Point mutations in a minibinder against a HAD hydrolase-like protein

The target is a HAD hydrolase-like protein from Bacillaceae, or possibly one domain of it. Its binding site combines helices bearing hydrophobic and basic side chains with loops rich in polar and charged ones. The binder has 71 residues and three helices.

Target sequence: MIKHVIFDFDGTLVKSRDLAVSLFNELSSKYGYRKMSKDEVEYMSTLSIKERCKMLGVSWYKLPLVVYDMKSNYNARINELIVVEGIKHLLMNLKERKYKLDIISSNNEENIRTFLIENNIDVFDNVFCTKSLFQKNLTLKKLLKRLELKNSEVLYICDEIRDIPPCKELGVTSVAVTWGYDARQSLEMERPDFIINKPTELLTILDKEA

Starting binder: DDFLDLFNIVDLAEDYLNSDDEDEREELYEEAFYAFRFLFPGDEDISDEEVRKELDIFFELYPKILKEKKK

The two are predicted to dock like this:
Amino acid sequence: MIKHVIFDFDGTLVKSRDLAVSLFNELSSKYGYRKMSKDEVEYMSTLSIKERCKMLGVSWYKLPLVVYDMKSNYNARINELIVVEGIKHLLMNLKERKYKLDIISSNNEENIRTFLIENNIDVFDNVFCTKSLFQKNLTLKKLLKRLELKNSEVLYICDEIRDIPPCKELGVTSVAVTWGYDARQSLEMERPDFIINKPTELLTILDKEA
Amino acid sequence: DDFLDLFNIVDLAEDYLNSDDEDEREELYEEAFYAFRFLFPGDEDISDEEVRKELDIFFELYPKILKEKKK
Repeated sequence: MIKHVIFDFDGTLVKSRDLAVSLFNELSSKYGYRKMSKDEVEYMSTLSIKERCKMLGVSWYKLPLVVYDMKSNYNARINELIVVEGIKHLLMNLKERKYKLDIISSNNEENIRTFLIENNIDVFDNVFCTKSLFQKNLTLKKLLKRLELKNSEVLYICDEIRDIPPCKELGVTSVAVTWGYDARQSLEMERPDFIINKPTELLTILDKEA
Repeated sequence: DDFLDLFNIVDLAEDYLNSDDEDEREELYEEAFYAFRFLFPGDEDISDEEVRKELDIFFELYPKILKEKKK
């Protein structure tokens, strides 16, 4: 029986990619590179970071400086993040159904908590922020242990293909969302337990799993 | 997300620079290595040694970034 629904923050609950691309483009004059058009974003995500730098005219040796400025601007403008359409309705429905709601993220905890309050979605039971998300299997294992949960008692909601194999490894049910970072076709190749196109579809999944 | 991954690598580099504990520095470097590895999806034959070389360049530049921002 599912007790907890665990969410990624960026790309799953909020449209962080749009803000990040906007911030990158705002710095183009300062660092002398060309802006990334909307039509290029998905294609660029298929290339190595070095190849993207070459195509946009970002000096590889200036990249850390660009990233530092982007991160500072991102943190200062967290209030410009937009909640994914339908997420607020979903979260309120899940709370009505007595599910526990958790966030796992590499984002700054203060940023997340401020955003949640300002958007009237401060309904999460736990917010787990860690820089160790690149070894997701270890991070999920720590979270399950900390919350005293069995792997069968959680759903993990994510938007990136790299999140799916760790869920399989741990026997955690994965729900991939198509509105975030990775395209549906890429997500499908990793064979998550579920793929959804809009937040309300999660309620249908939970009805069947009851 | 590649941008958020880069944000995290900058954070890891800063934590690494500020740590005096050799075991902690090794863990931070390892986390940064795994994060940095994901930034090279089009280079399927790129070795861990090559990825580490590029990460070391990134980490070498970070102290210079801190100096510049203190101005």

All structures and effects on binding here are computational predictions, not measurements. Each variant mutates the binder and is compared with the current lead, the best design so far.

1. Swapped into the starting design, p.Asp1Tyr is predicted to impair binding. The binder's N-terminal aspartate touches target Tyr181 and hydrogen-bonds through its backbone to target Glu160. Tyrosine keeps both interactions and also reaches target Asp10, Gly11, Ser16 and Arg17, while binder Phe3 loses target Val21. The contacts do not clearly explain the decline, but touching more residues is no guarantee of improvement.

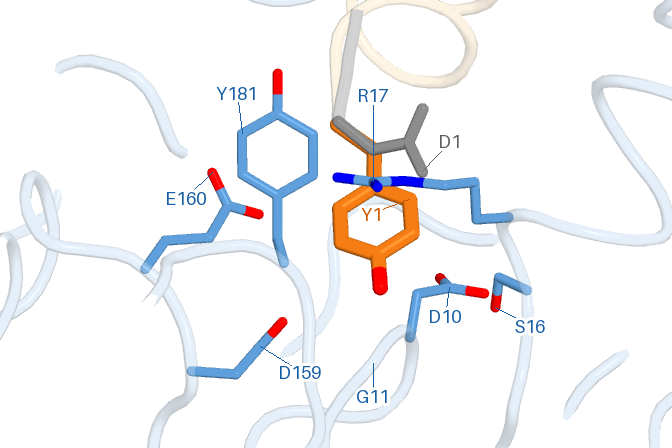
The p.Asp1Tyr site with target Asp10, Ser16, Arg17, Glu160 and Tyr181, showing the old side chain in gray, the new in orange and target residues in blue. Here and below, any dashes link polar atoms that lie close in one sampled model; the text counts only contacts that most of the models share.

2. p.Asp15Glu appears to have no effect on predicted binding. Either acid forms a salt bridge from the binder's first helix to target Lys131, whose flexible side chain can probably accommodate the extra methylene. The lead keeps aspartate.

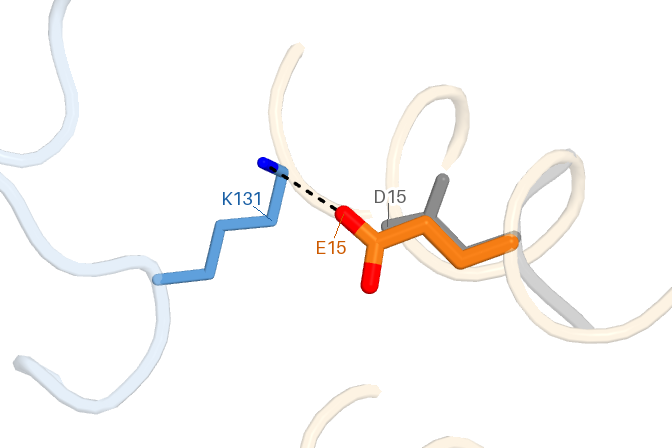
The p.Asp15Glu site with target Lys131.

3. With p.Asp2Asn, binding is expected to decrease. Binder Asp2, at the start of the first helix, makes a salt bridge with target Arg52 and a hydrogen bond to target Tyr181. Asparagine still hydrogen-bonds to Arg52 but loses the charge pairing and the bond to Tyr181, and some packing disappears elsewhere. Since the side chains are similar in shape, charge is the likely difference.

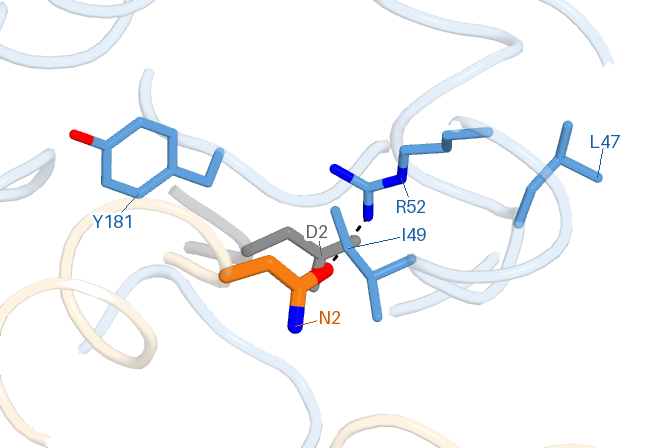
The p.Asp2Asn site with target Arg52 and Tyr181.

4. The p.Leu12Phe mutant looks like an improvement in the model. Both residues rest against target Lys131 from the first helix, and a flat ring may cover the lysine's hydrocarbon stem better. Nearby, binder Asp1 gains a hydrogen bond to target Ser16, though it nears the like-charged target Asp10, and binder Leu4 meets target Asn107. The gain comes despite losing the binder's Asp15 salt bridge and its Phe3 contact with target Val21. This variant becomes the current lead.

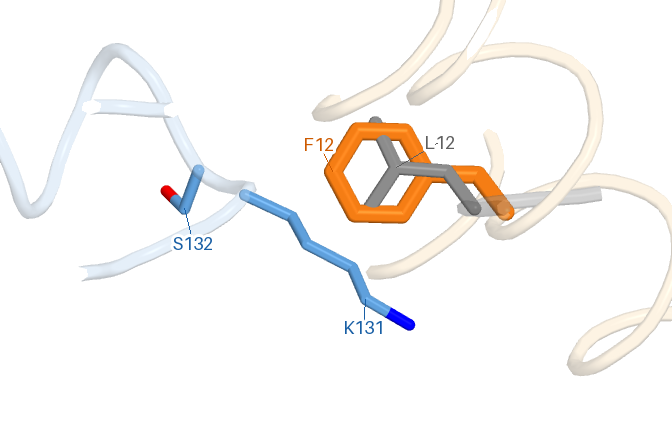
The p.Leu12Phe site with target Lys131 and Ser132.

5. Introduced into the new lead, p.Asp2Ala weakens predicted binding. Alanine only grazes target Arg52 and Tyr181, offering neither the salt bridge nor the hydrogen bond. Together with the asparagine variant, this suggests that the position needs its carboxylate.

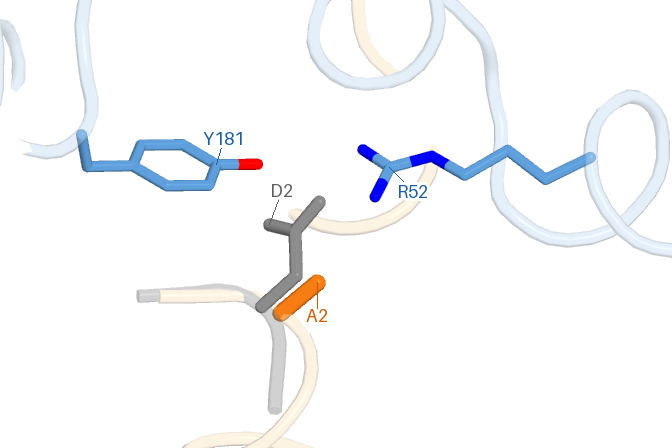
The p.Asp2Ala site with target Arg52 and Tyr181.

6. p.Leu61Val appears to leave modelled binding unchanged. In the binder's third helix, leucine lies against target Tyr61, whereas valine touches target Pro64 instead. One hydrophobic contact seems to substitute for another, and leucine stays.

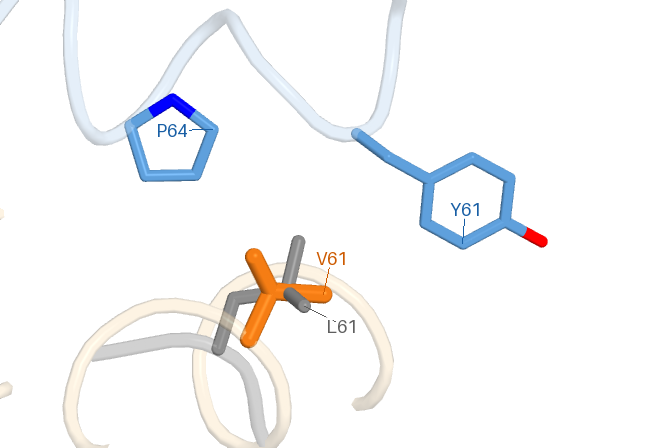
The p.Leu61Val site with target Tyr61 and Pro64.

7. Once p.Phe7Tyr is introduced, binding is expected to fall sharply. Binder Phe7, in the first helix, nestles among target Val67, Met70, Lys71 and Tyr74. The variant cannot be placed reliably on the target, so its contacts are unknown. The added hydroxyl plausibly crowds this largely nonpolar pocket or is buried without a partner.

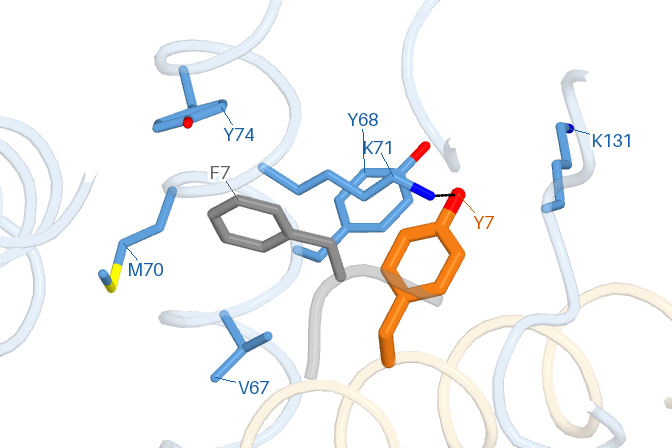
The p.Phe7Tyr site with target Val67, Met70, Lys71 and Tyr74.

8. The p.Glu54Ser mutant looks like a large step backward in the prediction, with no dependable binding arrangement. From the third helix, binder Glu54 forms a salt bridge with target Lys50 and a hydrogen bond to target Trp60, while packing against both. Serine is uncharged and probably too short to bridge them.

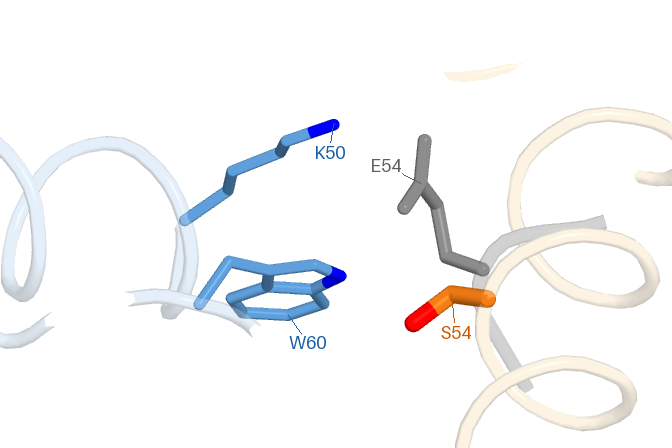
The p.Glu54Ser variant laid onto the earlier design's pose, with target Lys50 and Trp60.

9. Placed in the current lead, p.Ile65Thr is predicted to impair binding severely. Binder Ile65, late in the third helix, sits against target Pro64 and Leu65. With threonine, the model finds no convincing complex. The side chain is both smaller and more polar, and either change could hurt on this hydrophobic patch.

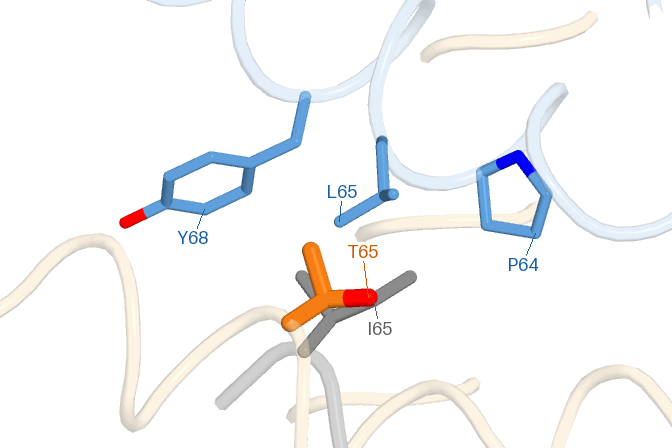
The p.Ile65Thr site with target Pro64, Leu65 and Tyr68.

10. p.Ile65Val appears to improve predicted binding. Valine keeps target Pro64 and Leu65 and also touches target Tyr68, while binder Lys69 gains a hydrogen bond to target Tyr31. A slightly smaller side chain may let the helix settle better. Valine and threonine are nearly the same shape, so threonine's hydroxyl is the likelier cause of its result. This variant, which retains Phe12, becomes the current lead.

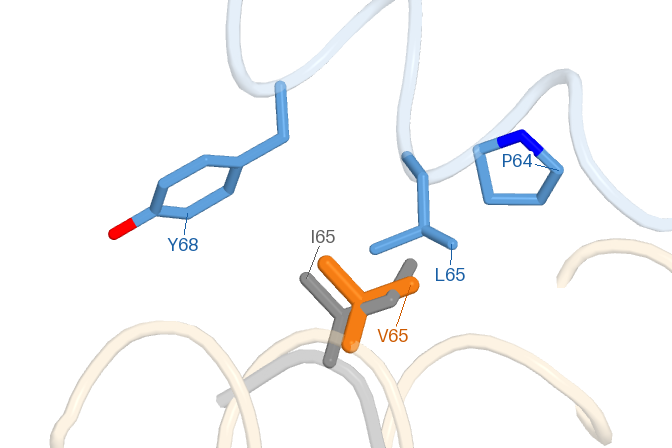
The p.Ile65Val site with target Pro64, Leu65 and Tyr68.

11. With p.Phe36Leu, binding is expected to drop. Binder Phe36, in the second helix, packs against target Trp60, but leucine makes no consistent contact with the target. Hydrophobicity alone seems insufficient without the ring's reach and flat face.

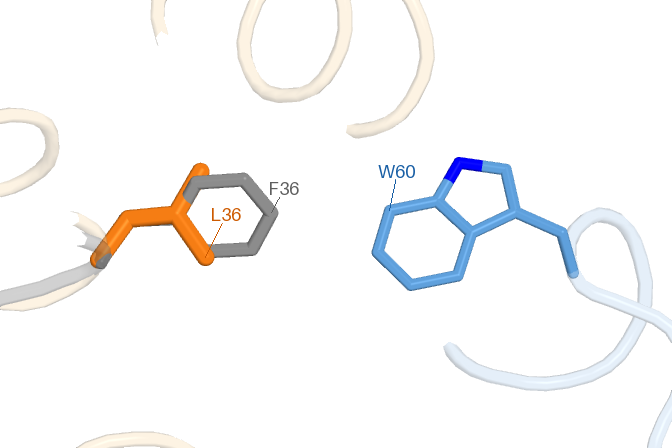
The p.Phe36Leu site with target Trp60.

12. The p.Phe3Thr mutant looks like a wash in the model. Early in the first helix, phenylalanine touches target Ala20 and Met70. Threonine keeps only Ala20, and binder Leu4 loses target Ser106. This ring apparently contributes less than its size suggests, and the lead is unchanged.

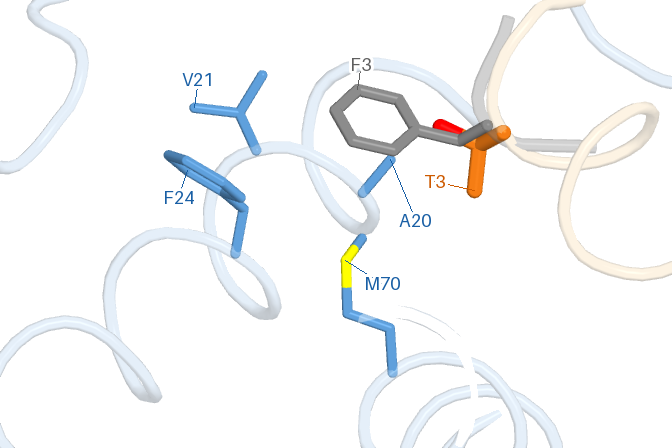
The p.Phe3Thr site with target Ala20, Val21, Phe24 and Met70.

13. Swapped into the current lead, p.Leu61Phe reduces predicted binding. Leucine now touches both target Tyr61 and Pro64, while phenylalanine reaches only Tyr61. Given that valine is tolerated, the spot may suit a compact aliphatic side chain better than a bulky ring.

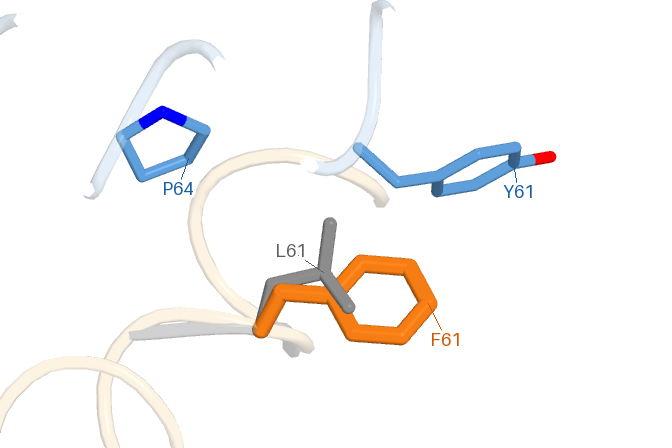
The p.Leu61Phe site with target Tyr61 and Pro64.

14. p.Phe36Val appears to impair modelled binding greatly. Like leucine, valine loses steady contact with target Trp60. The effects also spread: binder Leu4 leaves target Ser106 and Asn107, binder Pro41 leaves target Leu47, and binder Asp1 approaches the acidic target Asp159 and Glu160. The ring may therefore help position the binder as a whole.

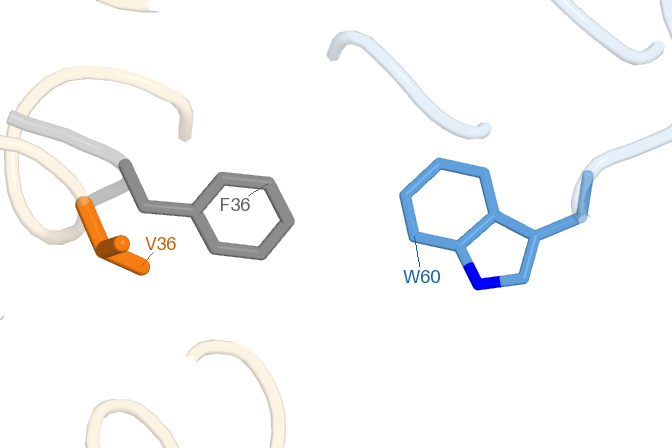
The p.Phe36Val site with target Trp60.

15. Once p.Glu54Gln is made, binding is expected to decrease. Glutamine hydrogen-bonds to target Lys50 and Trp60 but loses the salt bridge and the packing against Trp60. New contacts, from binder Asp11 to target Lys71 and binder Phe58 to target Leu63, do not compensate. The penalty is milder than with serine, suggesting that both length and charge matter.

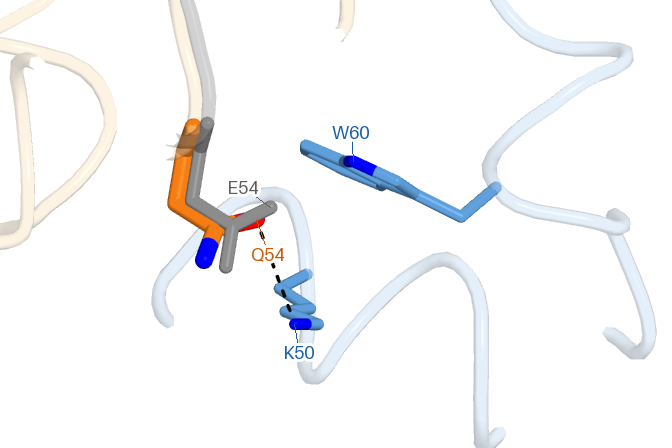
The p.Glu54Gln site with target Lys50 and Trp60.

The best design overall is p.Leu12Phe/p.Ile65Val. It has a confidently modelled interface and is predicted to bind far better than the starting design.

Final binder: DDFLDLFNIVDFAEDYLNSDDEDEREELYEEAFYAFRFLFPGDEDISDEEVRKELDIFFELYPKVLKEKKK

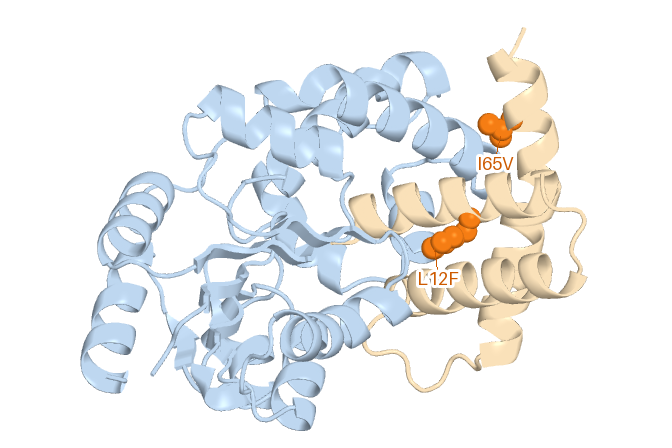
The final complex, with the target in pale blue, the binder in pale orange and the side chains changed from the start as orange spheres.

For this target, the predictions favor acidic side chains at binder positions 2 and 54: aspartate facing target Arg52 and Tyr181, and glutamate spanning target Lys50 and Trp60. They favor phenylalanine at binder position 7 in the pocket around target Met70 and Tyr74, at 12 against target Lys131, and at 36 against target Trp60. Along the patch around target Pro64, they prefer compact nonpolar residues, with valine at binder position 65 and leucine or valine at 61. Binder position 3 tolerates threonine, and 15 takes either acid.

The changes to avoid, according to the same predictions, are neutralizing binder Asp2 or Glu54, adding a hydroxyl at 7 or 65, trading the ring at 36 for a smaller aliphatic group, and introducing tyrosine at 1 or phenylalanine at 61.